# Nanobody substitutions at a muconolactone isomerase domain

The binder covers one face of a helix and several nearby loop segments on a muconolactone isomerase domain-containing protein from unclassified Chloroflexota. The surface mixes hydrophobic side chains with glutamines, charged residues and exposed backbone. Nothing here rests on a binding measurement: every structure and every outcome is a prediction.

Target sequence (possibly one domain of the protein): MQFLVLTKAGTTNLPPQVMLQLVRQTFEMVLEKREPRIKQAFSFAGERAGAFIIEAGSAEELSDIVSNLPFSGVVDVSIHALTTTEQALKTIKNAEQRVAQMAPAMGR

Starting nanobody (VHH): QVQLVESGGGLVQSGDSLRLSCTASGRDASIYLAGWYRQAPGKRRELVADINFNGFAGYADSVKGRFTISRDNTKDTVYLQMNSLKPEDTAVYYCNAYILASRRSYWGKGTQVTVSS

The predicted pose of the binder on its target:
């Protein structure tokens, strides 16, 4: 399964040097491929936020990956389970069919 | 309150090794992030190496391959093994630790390392 993990600077007041060290360590961990289940990582340009594409087989496995990020204790994290656009299209077509069947009969 | 105490500094010759220790004491002294900084006379203080709660270590380019940072959580202690020392490594070395429970950084008083040619 793929997950989108969004991170952003938390509301905690940290010494600036601590935040910078933890962010650098997180980038180094990712670039050195120390956690290969992180498939892609992005920093938001001009924002104190980032995104990771992570493959994990369970919520427990995902939680282990996220909790091992050096900055995990000092950022806010949101997690989104992903599906493919193909599956999303199938889901929407099924919903369109259900809605069409609920419509009142026309021509009266 | 947390206190940090460094030890292990001294005068050595070029090519020698030293091991610095930094021990945190006090209530809730678990270290989230620790680092060694150094400052030579007339120079800016620089980060030498750091290590976080899960053991991931980072190094300044000038010390990569020569210095190793490690930690022993049972003793709340962080170590800096300094190998192949050069005169350029001469500085006062300071321990810094961020304690997540207190949300504070603490500094040691420093230990002198002097490397003669």
């Amino acid at each position: 399964m793929q997950f989108l993990v969004l991170t952003k600077a938390g509301t905690t007041n940290l010494p600036p040097q601590v935040m910078l060290q933890l962010v650098r360590q997180t980038f180094e961990m990712v670039l050195e491929k120390r956690e290969p289940r992180i498939k892609q990582a992005f920093s938001f340009a001009g924002e104190r936020a980032g995104a990771f594409i992570i493959e994990a087989g369970s919520a427990e496995e995902l939680s282990d990956i996220v909790s091992n990020l050096p900055f995990s204790g000092v950022v806010d994290v949101s997690i989104h389970a992903l599906t493919t656009t193909e599956q999303a299209l199938k889901t929407i077509k099924n919903a369109e069919q259900r809605v069409a069947q609920m419509a009142p009969a026309m021509g009266r | 309150q947390v206190q940090l105490v460094e030890s292990g500094g001294g005068l050595v010759q070029s090519g020698d090794s030293l091991r610095l220790s930094c021990t945190a004491s006090g209530r809730d002294a678990s270290i989230y992030l620790a680092g060694w900084y150094r400052q030579a006379p007339g120079k800016r203080r620089e980060l030498v190496a750091d290590i976080n709660f899960n053991g991931f270590a980072g190094y300044a380019d000038s010390v990569k391959g020569r210095f190793t940072i490690s930690r022993d959580n049972t003793k709340d202690t962080v170590y800096l093994q300094m190998n192949s020392l050069k005169p350029e490594d001469t500085a006062v070395y300071y321990c810094n630790a961020y304690i997540l429970a207190s949300r504070r950084s603490y500094w040691g008083k420093g230990t002198q390392v002097t490397v003669s040619s």

Numbering is sequential along each chain and follows no antibody scheme. Each candidate is one substitution in the current lead, the best design so far, and is compared with that lead.

## Candidate 1: F56N

Binder Phe56, in CDR2, lies against target Gln25, Glu28, Met29 and Arg34. With asparagine here, predicted binding is reduced. Asn56 only grazes target Gln25, Met29, Arg34, Asn68 and Pro70, probably because a small amide cannot cover the surface that the ring did. The starting design remains the lead.

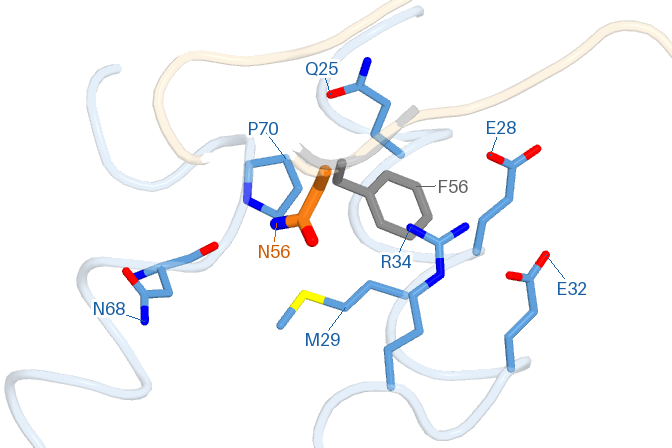
F56N near target Gln25, Glu28, Met29 and Arg34, with the old side chain gray, the new one orange and target residues blue. In every panel, a dashed line is a polar contact in that particular model; the discussion ignores those that don't recur across predictions.

## Candidate 2: Y32K

In CDR1, binder Tyr32 contacts target Leu22 and Gly73 and hydrogen-bonds to the backbone of Pro70 and Gly73. Lysine is predicted to impair binding, and Tyr32 stays. The complex cannot be modelled reliably, but a flexible, charged chain seems a poor replacement for a ring that holds a hydroxyl against the loop.

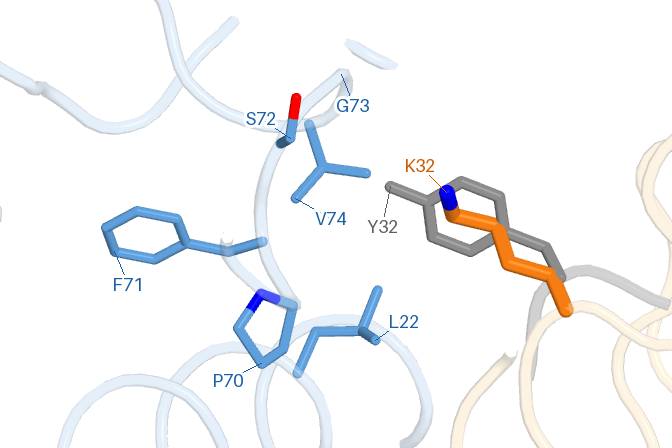
Y32K beside target Leu22, Pro70 and Gly73.

## Candidate 3: F56Y

This substitution adds a hydroxyl to binder Phe56, the ring resting on target Gln25, Glu28, Met29 and Arg34. Predicted binding is improved. Tyr56 keeps those contacts, reaches target Glu32 and hydrogen-bonds to both glutamates. The likely benefit is a donor for the carboxylates at no cost in aromatic surface. F56Y enters the current lead.

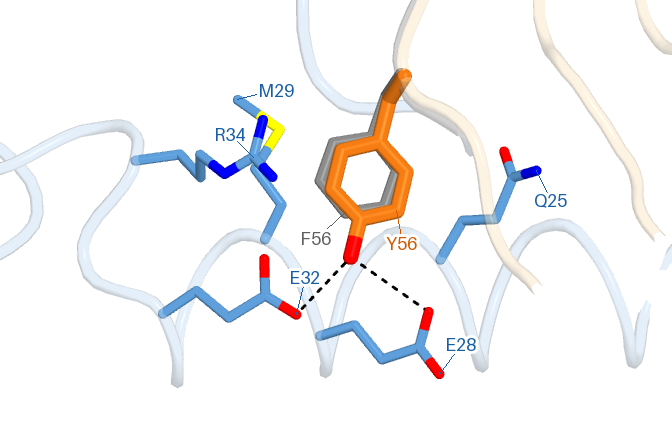
F56Y with target Gln25, Glu28, Met29, Glu32 and Arg34.

## Candidate 4: N54Q

Binder Asn54, in CDR2, touches target Asn68 and hydrogen-bonds to its backbone. Lengthening it to glutamine is predicted to impair binding, so the lead is unchanged.

Gln54 still bonds to Asn68, though no longer to the backbone, and binder Ser105 gains contact with target Pro15. However, binder Asn52 loses target Pro70 and binder Tyr56 loses target Met29. The extra methylene may nudge CDR2 out of its fit.

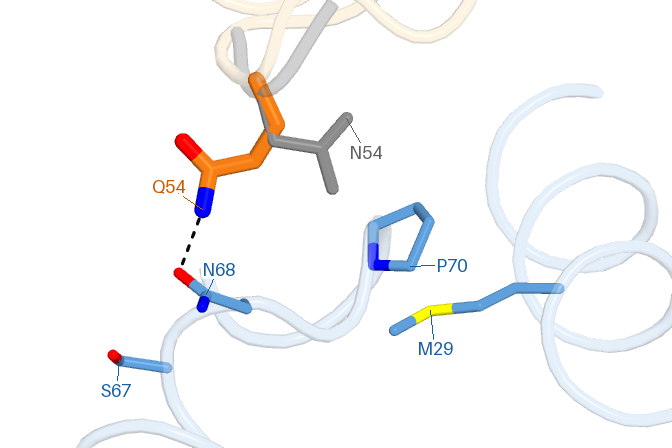
N54Q near target Ser67, Asn68 and Pro70.

## Candidate 5: N52F

Binder Asn52, also in CDR2, sits against target Gln25 and Pro70 and hydrogen-bonds to Gln25. Phenylalanine sharply reduces predicted binding and is dropped. No dependable arrangement of the complex emerges; the ring may simply be too large for the space between helix and loop.

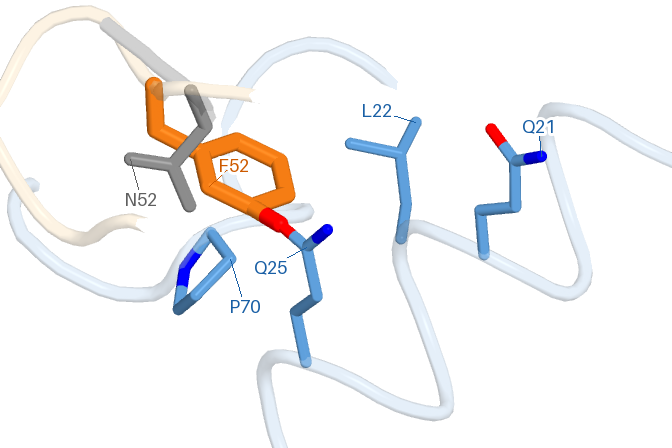
N52F beside target Gln25 and Pro70.

## Candidate 6: N96Q

In CDR3, binder Asn96 hydrogen-bonds to target Gln17. Glutamine is predicted to improve binding. Gln96 bonds instead to target Gln21, one helical turn along, which already pairs with binder Tyr37 and Asp50. The longer amide plausibly joins this polar network with better geometry. The current lead now carries F56Y and N96Q.

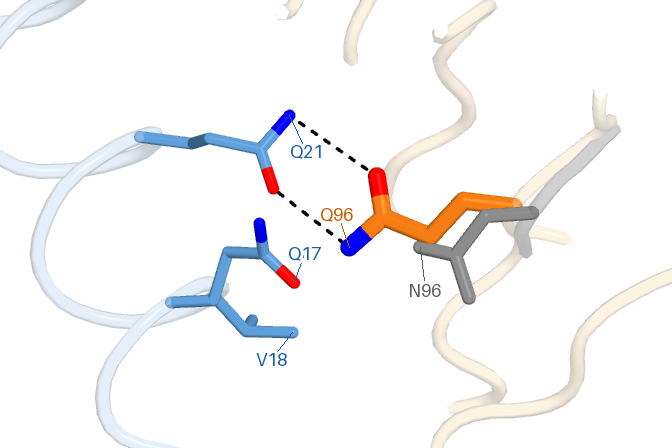
N96Q with target Gln17, Val18 and Gln21.

## Candidate 7: F53N

Binder Phe53, in CDR2, rests on target Asn68 and Pro70. With asparagine, predicted binding is greatly reduced, and Phe53 is retained. Asn53 makes no lasting contact with the target. Binder Asn52 also loses its packing against target Gln25, and binder Gln96 its bond to target Gln21, suggesting that the ring helps seat the wider interface.

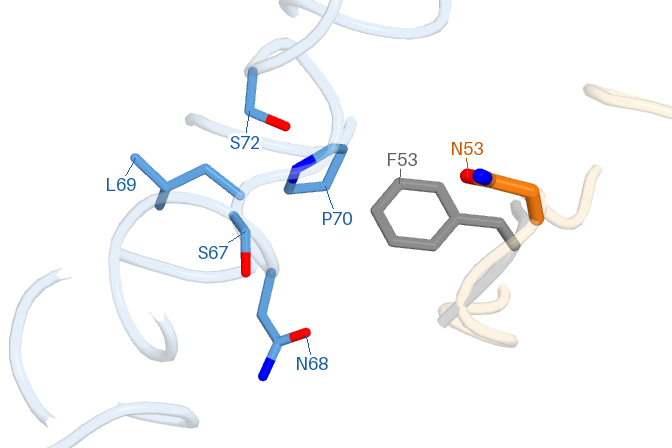
F53N near target Asn68, Leu69 and Pro70.

## Candidate 8: Y98R

Binder Tyr98, in CDR3, covers target Leu14, Pro15 and Val18. Arginine is predicted to impair binding severely, so the lead keeps tyrosine. The binder's placement becomes uncertain. All three target residues are nonpolar, and the likely problem is a charge with no partner in this patch.

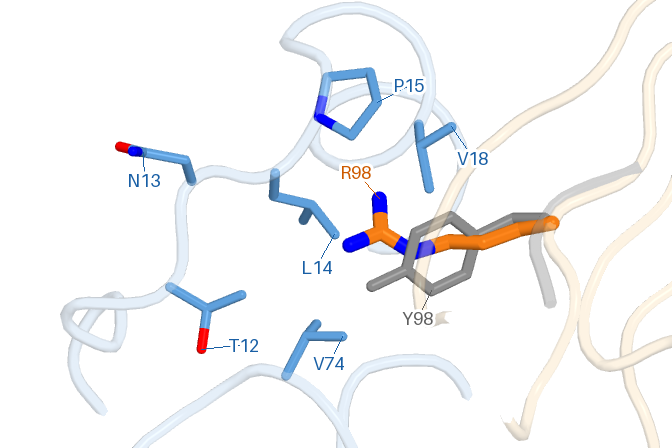
Y98R, laid onto the earlier design's pose, near target Leu14, Pro15 and Val18.

## Candidate 9: L33P

Binder Leu33, in CDR1, meets target Val18, Gln21 and Leu22 on the helix. Proline brings a large drop in predicted binding and is not kept. There is no trustworthy model of the contacts, but proline has less reach than leucine and lacks a backbone NH, so it could both leave a gap and distort the binder.

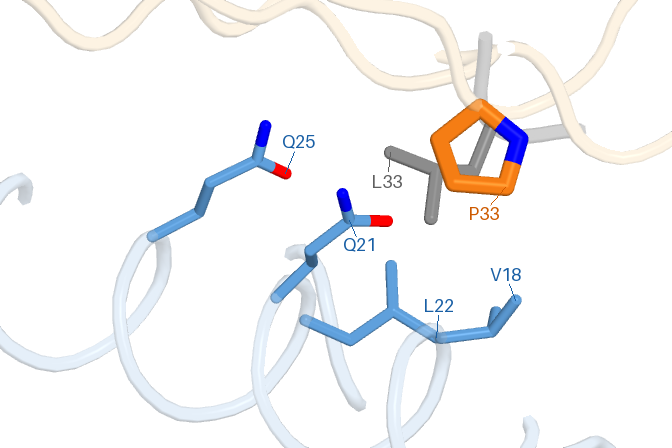
L33P facing target Val18, Gln21 and Leu22.

## Candidate 10: F53S

Serine replaces binder Phe53, which lies against target Asn68 and Pro70. Predicted binding is strongly reduced, leaving the lead as it is.

Ser53 finds no consistent partner. Binder Tyr56 picks up target Pro70, but binder Tyr32 loses its packing against target Gly73 and both backbone hydrogen bonds. As with asparagine, a small polar residue appears to loosen contacts beyond its own.

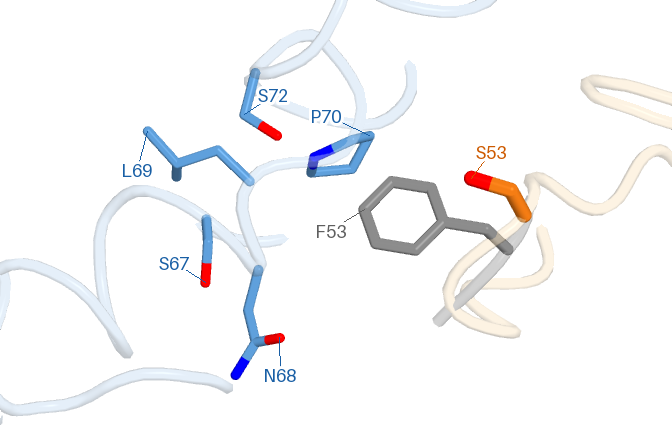
F53S near target Asn68, Leu69 and Pro70.

## Candidate 11: Y32F

This substitution removes the hydroxyl from binder Tyr32, which touches target Leu22 and Gly73 and bonds to the backbone of Pro70 and Gly73. It is predicted to impair binding greatly and is set aside.

Phe32 contacts only Leu22. Binder Phe53 also loses target Asn68 and Pro70, and binder Asn54 no longer rests against Asn68. Together with F53S, this suggests that the hydroxyl and the Phe53 ring support each other's hold on the target loop.

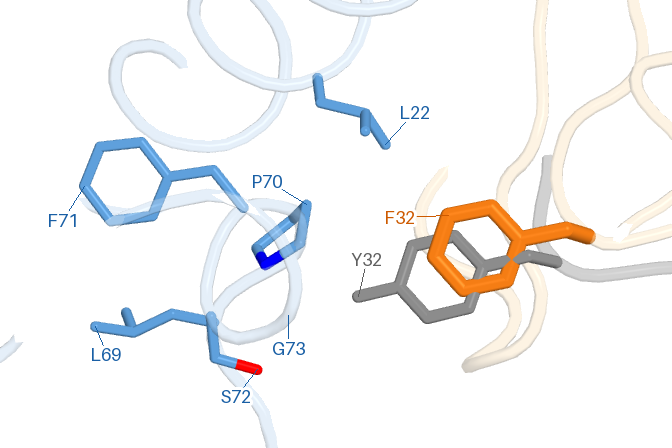
Y32F beside target Leu22, Pro70 and Gly73.

## Candidate 12: D50W

Binder Asp50, in CDR2, hydrogen-bonds to target Gln21 and Gln25 and forms a salt bridge with Arg24. With tryptophan, predicted binding is much reduced, and Asp50 stays. The variant has no well-defined bound position. An indole cannot replace the carboxylate's charge pairing, and its bulk probably crowds this polar site.

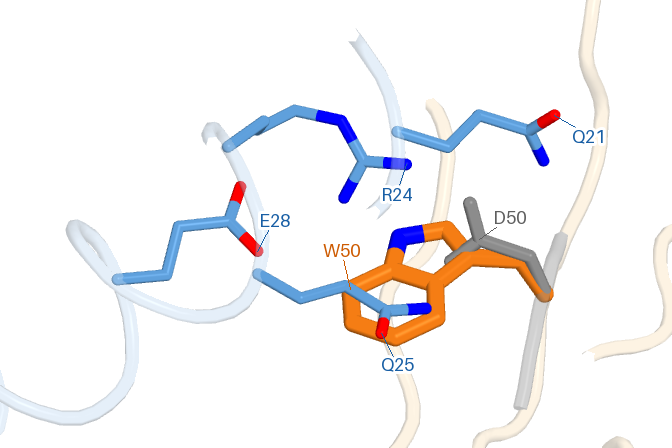
D50W, laid onto the earlier design's pose, near target Gln21, Arg24 and Gln25.

## Candidate 13: L33F

Phenylalanine replaces binder Leu33, which contacts target Val18, Gln21 and Leu22. The substitution is predicted to impair binding substantially, so leucine remains.

The binder shifts on the target, with Phe33 touching Gln21, Leu22 and Gln25. Binder Tyr32 gains target Leu14 and Val18, and binder Tyr56 bonds to target Arg34, but Tyr32 loses its hold on Pro70 and Gly73. With both proline and phenylalanine faring poorly, this site seems to select for shape as well as hydrophobicity.

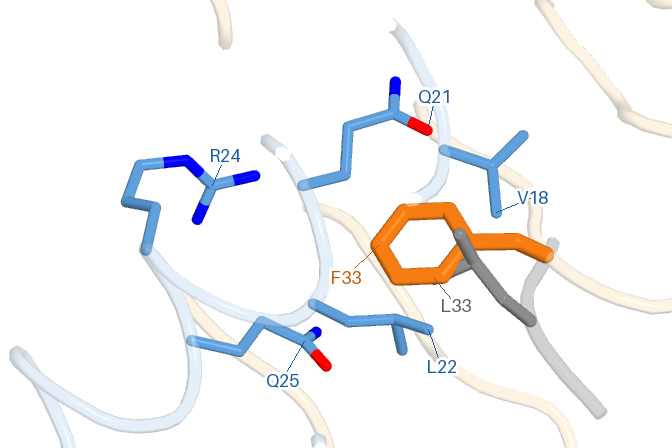
L33F facing target Val18, Gln21, Leu22 and Gln25.

## Candidate 14: R103G

Binder Arg103, in CDR3, only brushes target Thr12 and Gly73. With glycine, predicted binding is essentially unchanged, and the lead keeps arginine. Gly103 makes similarly faint contact with target Asn13 and Pro15, so the side chain probably contributes little.

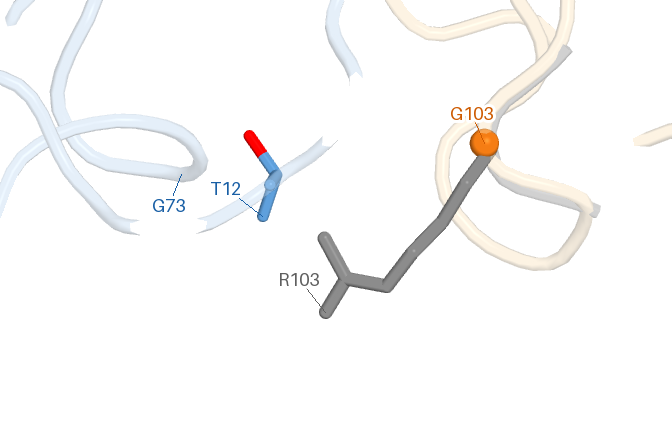
R103G near target Thr12 and Gly73.

## Candidate 15: Y56L

Binder Tyr56 spans target Gln25, Glu28, Met29, Glu32 and Arg34, hydrogen-bonding to both glutamates. Leucine markedly reduces predicted binding and is not adopted. Leu56 retains Gln25, Met29 and Arg34 but loses the glutamates entirely. Read alongside asparagine and phenylalanine, this suggests that both the ring's reach and its hydroxyl matter.

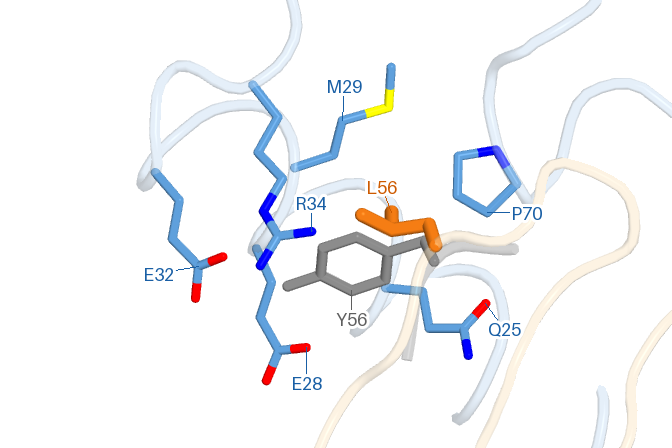
Y56L with target Gln25, Glu28, Met29, Glu32 and Arg34.

## Candidate 16: N52A

Alanine replaces binder Asn52, which touches target Gln25 and Pro70 and hydrogen-bonds to Gln25. Predicted binding is improved, and N52A joins the current lead.

Ala52 touches only Pro70, and binder Asn54 loses its packing against target Asn68, so the contacts do not explain the gain. One possibility, consistent with N52F, is that a tight space favors a small side chain.

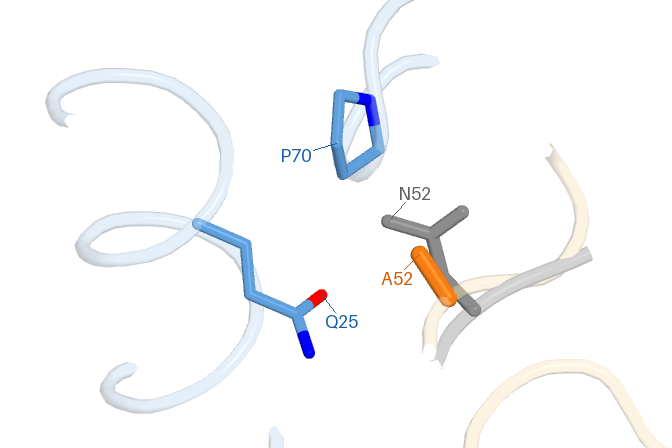
N52A beside target Gln25 and Pro70.

## Candidate 17: F53Y

In the current lead, binder Phe53 lies across target Asn68, Leu69 and Pro70. Adding a hydroxyl is predicted to impair binding, and phenylalanine stays.

Tyr53 keeps Pro70 and hydrogen-bonds to target Ser72 and the backbone of Ser67, but gives up Asn68 and Leu69. The new bonds may not repay the lost packing and the cost of taking the hydroxyl out of water.

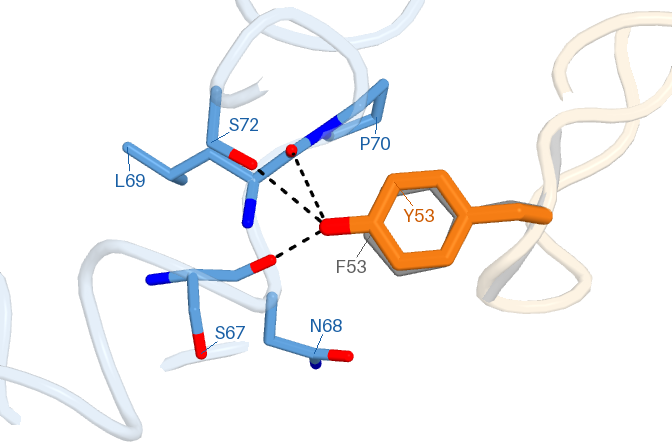
F53Y with target Ser67, Asn68, Leu69, Pro70 and Ser72.

## The final design

The best design overall combines N52A, F56Y and N96Q. Its predicted binding is greatly improved over the start, with moderate confidence in the modelled interface.

Final sequence: QVQLVESGGGLVQSGDSLRLSCTASGRDASIYLAGWYRQAPGKRRELVADIAFNGYAGYADSVKGRFTISRDNTKDTVYLQMNSLKPEDTAVYYCQAYILASRRSYWGKGTQVTVSS

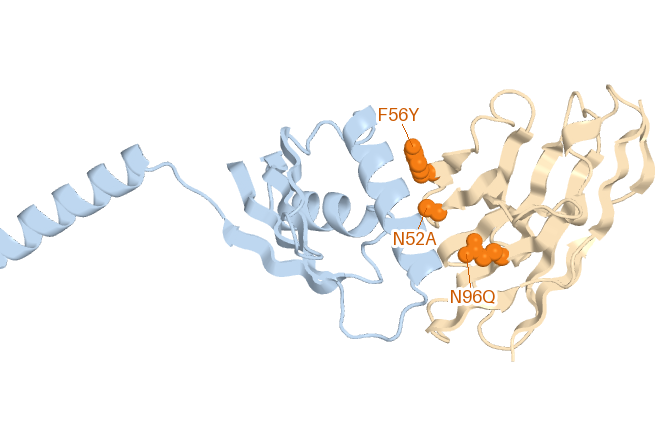
The whole final complex, with the target pale blue, the binder pale orange and side chains that differ from the start as orange spheres.

## What this target wants from a binder

At the target loop around Pro70, the predictions favor two distinct aromatics: binder Tyr32, whose hydroxyl bonds to the backbone, and Phe53, which does best without one. Beside them, they prefer a small alanine at binder position 52 and asparagine over glutamine at 54.

On the helix, they favor binder Leu33 against target Val18 and Leu22, Asp50 opposite Arg24 and the flanking glutamines, Gln96 reaching Gln21, and Tyr56 pairing with Glu28 and Glu32. Binder Tyr98 suits the nonpolar patch around target Leu14, while Arg103 appears dispensable.

The predictions argue against large rings at binder positions 33, 50 and 52, proline at 33, positive charges at 32 and 98, and smaller, nonaromatic residues at 53 and 56. An added hydrogen bond is no guarantee of better predicted binding: a hydroxyl helps at 56, where the packing survives, and hurts at 53, where some is lost.